User: The target is a NusG-like protein from Acidobacteriota.

Target sequence: MYAATKPLPWFALRVRARSAKTTATLLGHKGYEWFLPLYKSKRRWSDRVKELELPLFPGYLFCRLDLDNRLPVLQTPGVVNIVGIGKTPIPLEDEEISAIQCIVKSGLSAQPWPFLQLGQQVRIDRGPLSGLEGIVVHLKSQHRLVVSIKLLERSVAVEIEAGWVMALRP

Starting nanobody, numbered sequentially: QVKLEESGGGLVQAGGSLRLSCAASGRTFSINLMGWFRQTPGKERELVAAISSSGGTAHYADSVKGRFTISRDNAKSTVYLQMNSLKPEDTAVYYCAADRLGFGSQYWGPGTQVTVSS

Reply: All structures and binding outcomes here are computed predictions, not measurements.

User: In the first step, binder Leu33 in CDR1 rests on target Gly84, Ile85 and Leu151, and His59 in CDR2 on target Ile90 and Pro91. Tell me if L33V+H59I compromises binding.

Reply: Yes, predicted binding is compromised, and no reliable pose emerges. Valine may be too short for that hydrophobic patch, or isoleucine may fit worse than histidine's flat ring. The starting sequence remains the working design.

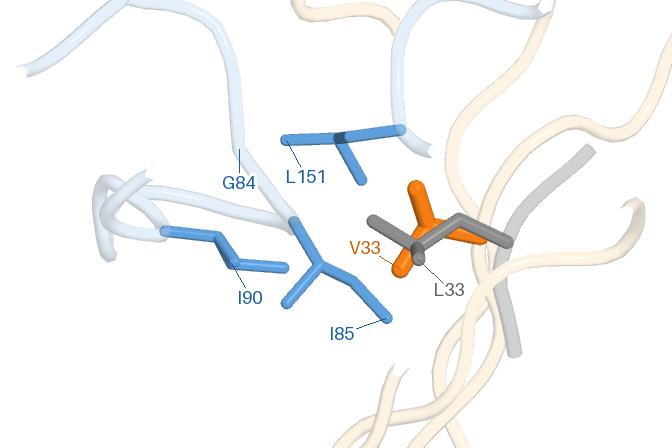
L33V near target Gly84, Ile85, Ile90 and Leu151, with the old side chain gray, the new one orange and target residues blue. These views use one predicted model apiece and draw its polar contacts as dashes; the discussion ignores those that don't recur across predictions.

User: Binder Gly35 in CDR1 grazes target Ile85. How does G35D compare with the working design in affinity?

Reply: It is predicted to fall far short, with no dependable pose. Aspartate probably forces bulk and charge into a tight, greasy spot. Gly35 stays.

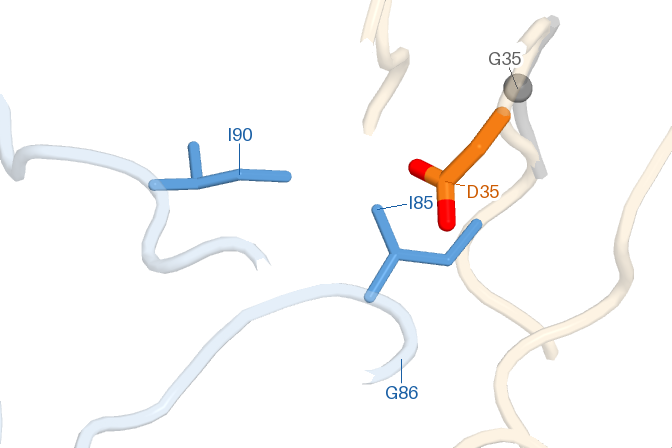
G35D laid onto the earlier pose, with target Ile85, Gly86 and Ile90.

User: Binder Asp99 in CDR3 lies against target Ile85 and hydrogen-bonds to the Gly86 backbone. Would D99M strengthen the grip?

Reply: No, the modelled grip weakens greatly and the pose becomes uncertain. Methionine cannot keep that bond, and its longer side chain may crowd the target loop. Asp99 stays.

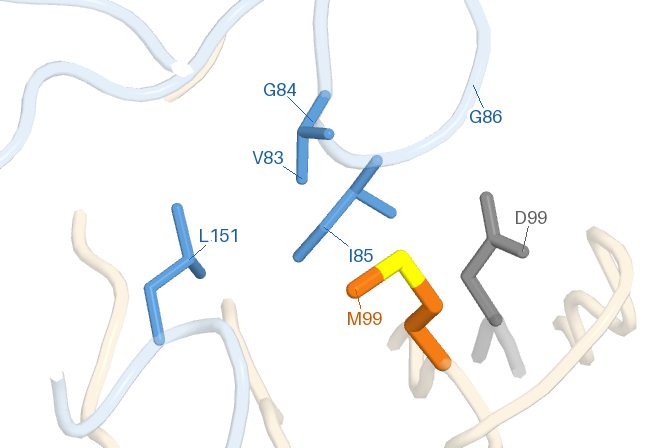
D99M beside target Val83, Gly84, Ile85, Gly86 and Leu151.

User: In CDR2, binder Ala50 brushes target Ile85 and Ile90, and Ser54 brushes target Gln117 and Glu153. In which direction does A50L+S54G push binding?

Reply: Sharply downward in the prediction, leaving no trustworthy pose. Leucine may not fit beside the isoleucines, or glycine may loosen CDR2. Neither change is kept.

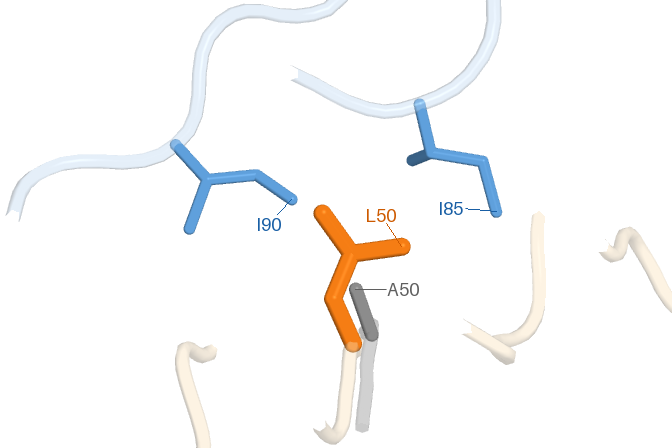
A50L beside target Ile85 and Ile90.

User: Binder Gly102 in CDR3 just reaches target Arg14. Describe how G102E binds compared with the working design.

Reply: It is predicted to bind more tightly. Glu102 forms a salt bridge with target Arg154, and the backbone of binder Leu101 gains a hydrogen bond to target Arg14. An acid plausibly suits these positively charged surroundings. G102E joins the working design.

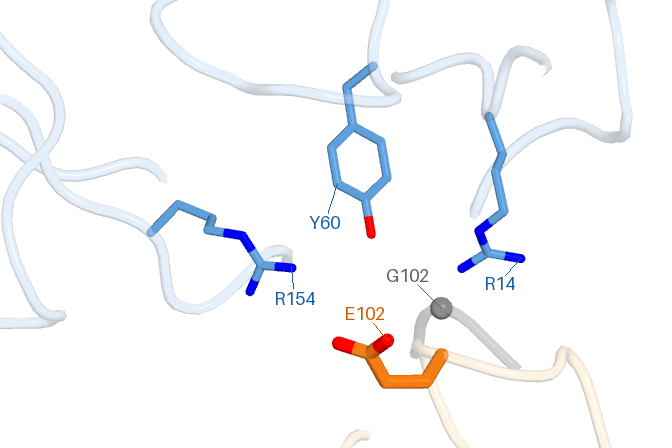
G102E with target Arg14, Tyr60 and Arg154.

User: In CDR3, binder Ala98 skims target Ile85, while Leu101 has that backbone bond to Arg14. A98P+L101F: keep or toss?

Reply: Toss; predicted binding worsens. Pro98 only skims target Ile85 and Gly86, and Phe101 only Gly86. Binder Leu47 gains contact with target Ile90, and binder Ser52 with target Glu153. However, the Arg14 bond, the Arg154 bridge, Asp99's bond to Gly86 and Leu33's contact with Leu151 all disappear, suggesting that CDR3 is displaced.

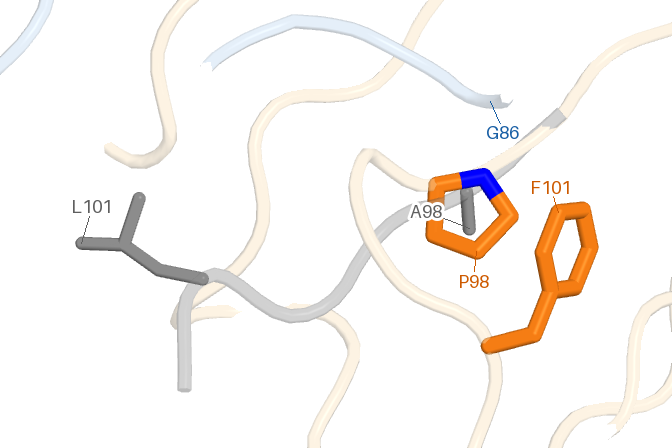
A98P+L101F near target Gly86, with the old binder laid onto the new pose.

User: Binder Leu33 still sits on target Gly84, Ile85 and Leu151, with Gly35 at the edge of Ile85. Tell me if L33F+G35W compromises binding.

Reply: Yes, severely, according to the prediction, and no convincing pose remains. The aromatic rings probably need more room than the target loop leaves, though either could be responsible. Both are dropped.

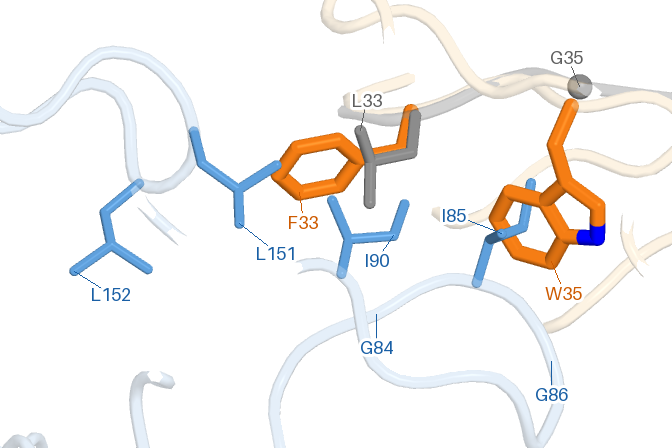
L33F+G35W laid onto the earlier pose, with target Gly84, Ile85, Gly86, Ile90, Leu151 and Leu152.

User: Binder Ser53 in CDR2 hydrogen-bonds to target Glu153, and Leu33 covers its hydrophobic patch. How does L33Q+S53N compare in affinity?

Reply: Its computed affinity falls far below the working design's, without a reliable pose. Glutamine puts a polar amide against nonpolar side chains, a likely cost, though asparagine may contribute. Neither carries forward.

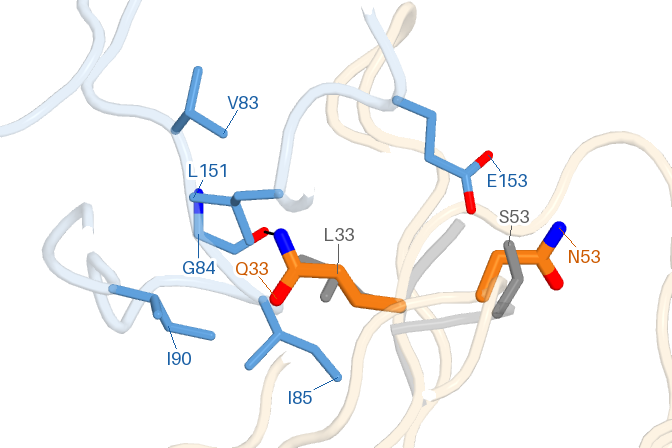
L33Q+S53N with target Val83, Gly84, Ile85, Ile90, Leu151 and Glu153.

User: Back to binder Ala98, near target Ile85, and Leu101, bonded to target Arg14. Would A98W+L101H strengthen the grip?

Reply: No, the predicted grip weakens. Trp98 finds no lasting contact, and His101 merely grazes target Arg14 and Gly84. Binder Leu47 picks up target Ile90, but the Arg14 bond and Glu102's salt bridge are lost. Rings at these positions again seem to unsettle CDR3, so both changes are discarded.

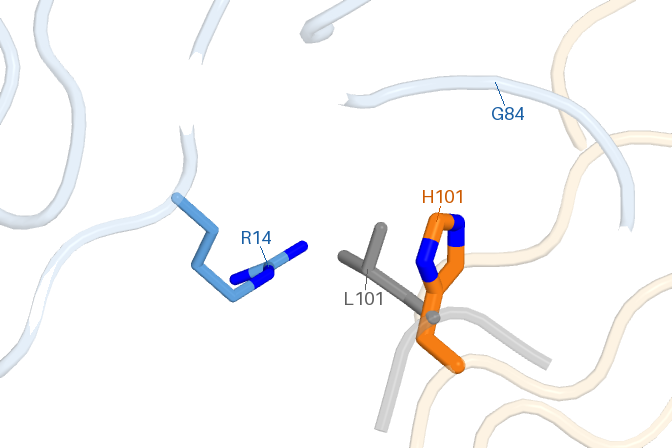
L101H near target Arg14 and Gly84, with the old binder laid onto the new pose.

User: Binder Ser54 lightly touches target Phe115, Gln117 and Glu153. In which direction does S54D push binding?

Reply: Steeply downward, as modelled, and the pose is no longer dependable. Repulsion between aspartate and target Glu153 is a likely reason. Ser54 stays.

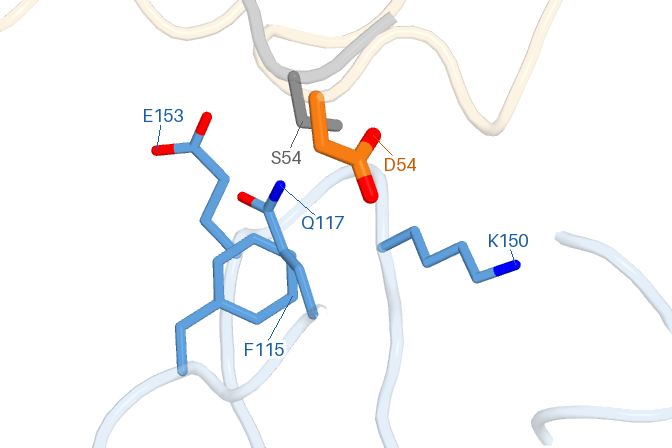
S54D with target Phe115, Gln117, Lys150 and Glu153.

User: Binder Thr57 in CDR2 brushes target Lys150 and Leu151, while Phe103 in CDR3 has no consistent target contact. Describe how T57S+F103T binds.

Reply: It is expected to bind more tightly than the working design. Ser57 settles against target Lys150, and Thr103 still makes no regular contact. Losing a methyl group may let CDR2 approach the target helix, but neither change can be credited alone. Glu102's bridge to Arg154 disappears, so it seems dispensable. Both changes are kept.

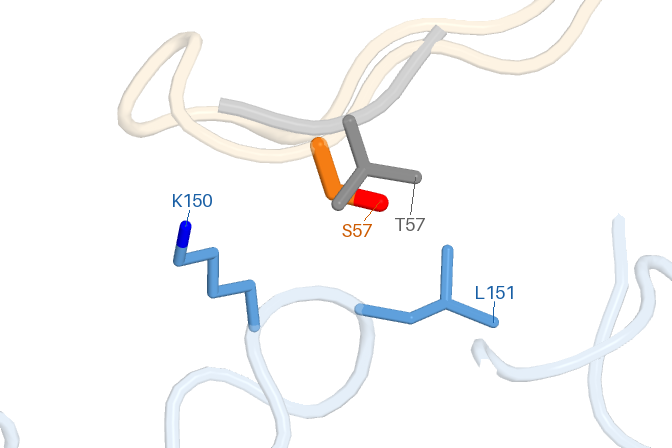
T57S beside target Lys150 and Leu151.

User: Binder Gly56 in CDR2 skims target Gln117 and Lys150. Leu101 now rests on target Val83 as well as bonding to Arg14. G56K+L101A: keep or toss?

Reply: Toss; predicted binding is much worse. Lys56 lies against target Gln117, binder Ser52 gains a bond to target Glu153, and Ala101 keeps the Arg14 bond but loses Val83. The cost may come from that missing hydrophobic contact, from positive charge near target Lys150, or both.

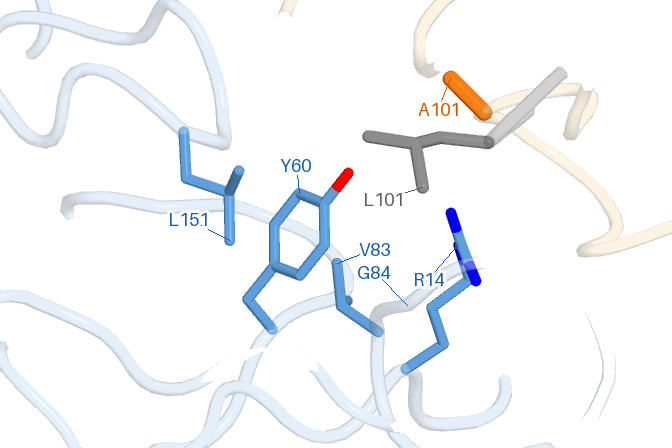
L101A with target Arg14, Tyr60, Val83, Gly84 and Leu151.

User: Binder Leu33 and Asp99 both press on target Ile85, with Asp99 bonded to the Gly86 backbone. Tell me if L33R+D99L compromises binding.

Reply: Yes, predicted binding suffers badly, with no credible pose. Arginine brings charge to a hydrophobic patch, while leucine, like methionine earlier, may be too bulky at 99. Both are rejected.

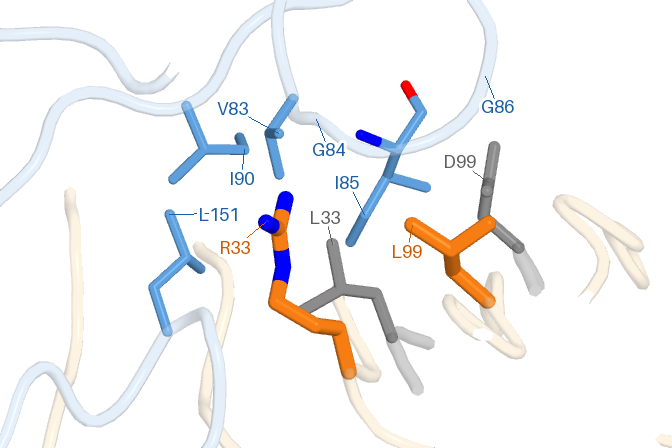
L33R+D99L with target Val83, Gly84, Ile85, Gly86, Ile90 and Leu151.

User: Binder Ser53 hydrogen-bonds to target Glu153 through both backbone and side chain. How does S53P compare in affinity?

Reply: It outperforms the working design in the prediction. Proline gives up those bonds but nestles against Glu153, and binder Ala50 now meets target Ile90 firmly. The ring may hold CDR2 in a shape that fits the target. S53P carries forward.

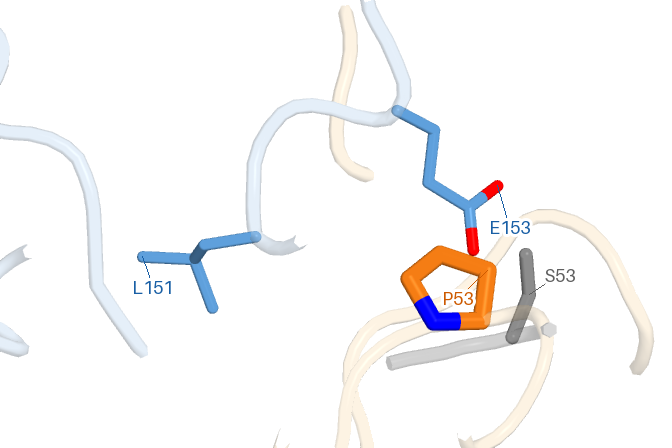
S53P beside target Leu151 and Glu153.

User: Binder Asp99 now leans on target Gly84 and Ile85, still bonded to Gly86. Would D99A strengthen the grip?

Reply: No, modelled binding stays roughly where it was. Ala99 retains only the Ile85 contact. Binder Gln106 trades packing on target Gly86 for a bond to its backbone, and Glu102's backbone bonds to target Arg14, which may compensate. Since alanine is tolerated and methionine is not, size probably matters more here than charge. The working design retains Asp99.

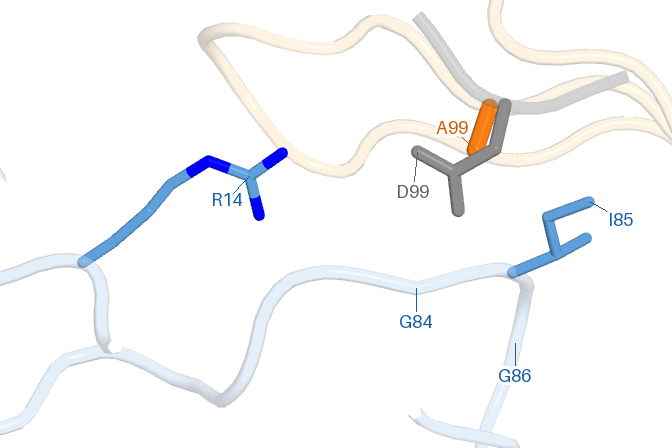
D99A with target Arg14, Gly84, Ile85 and Gly86.

User: Binder Gly56 has slight contact with target Gln117 and Lys150, and Gln106 in CDR3 rests on target Gly86. In which direction does G56S+Q106D push binding?

Reply: Upward, by prediction. Ser56 lies against target Lys150, while Asp106 keeps the Gly86 contact. Serine may fill a small gap without adding charge, though aspartate could share the credit. Both enter the working design.

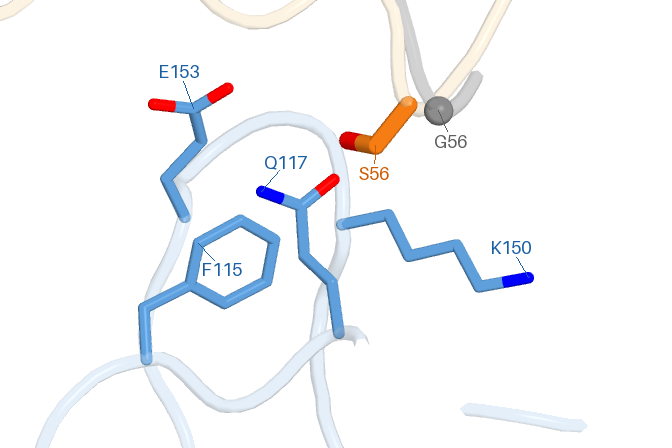
G56S with target Phe115, Gln117, Lys150 and Glu153.

User: Which design is best overall?

Reply: The one carrying S53P+G56S+T57S+G102E+F103T+Q106D. It is predicted to bind far better than the start, and its modelled interface is confident.

Final sequence: QVKLEESGGGLVQAGGSLRLSCAASGRTFSINLMGWFRQTPGKERELVAAISPSGSSAHYADSVKGRFTISRDNAKSTVYLQMNSLKPEDTAVYYCAADRLETGSDYWGPGTQVTVSS

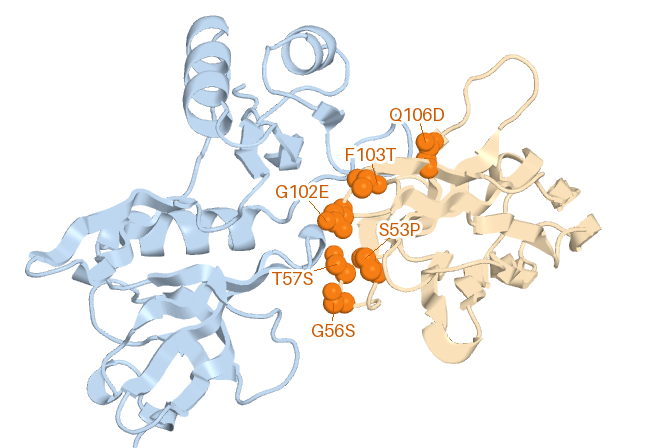
The final complex, with the target pale blue, the binder pale orange and side chains that differ from the start as orange spheres.

User: What does this target want from a binder?

Reply: The predictions favor hydrophobic cover for the target loop from Gly84 to Pro91. Binder Leu33 spans Gly84, Ile85 and nearby Leu151, and every variant replacing it fares worse, although always with a second change. Framework Phe37 and Leu47 cover target Thr88, while Leu47, Ala50 and His59 surround target Ile90. Binder positions 35 and probably 50 are best left small.

In CDR2, they favor compact, uncharged residues: Pro53 against target Glu153, Ser54 hydrogen-bonding to target Gln117 and Glu153, and Ser56 and Ser57 against target Lys150.

In CDR3, they favor a short side chain at 99, where aspartate finally bonds to target Gly86 and forms a salt bridge with Arg14. Leu101 adds a backbone bond to Arg14 and packing on target Leu152. Glutamate helps at 102, although its own bridge does not last.

The predictions argue against aspartate at binder 35 or 54 and a long side chain at 99. Less certainly, since these changes come in pairs, they also disfavor polar residues at 33, lysine at 56, and rings at 35, 98 or 101.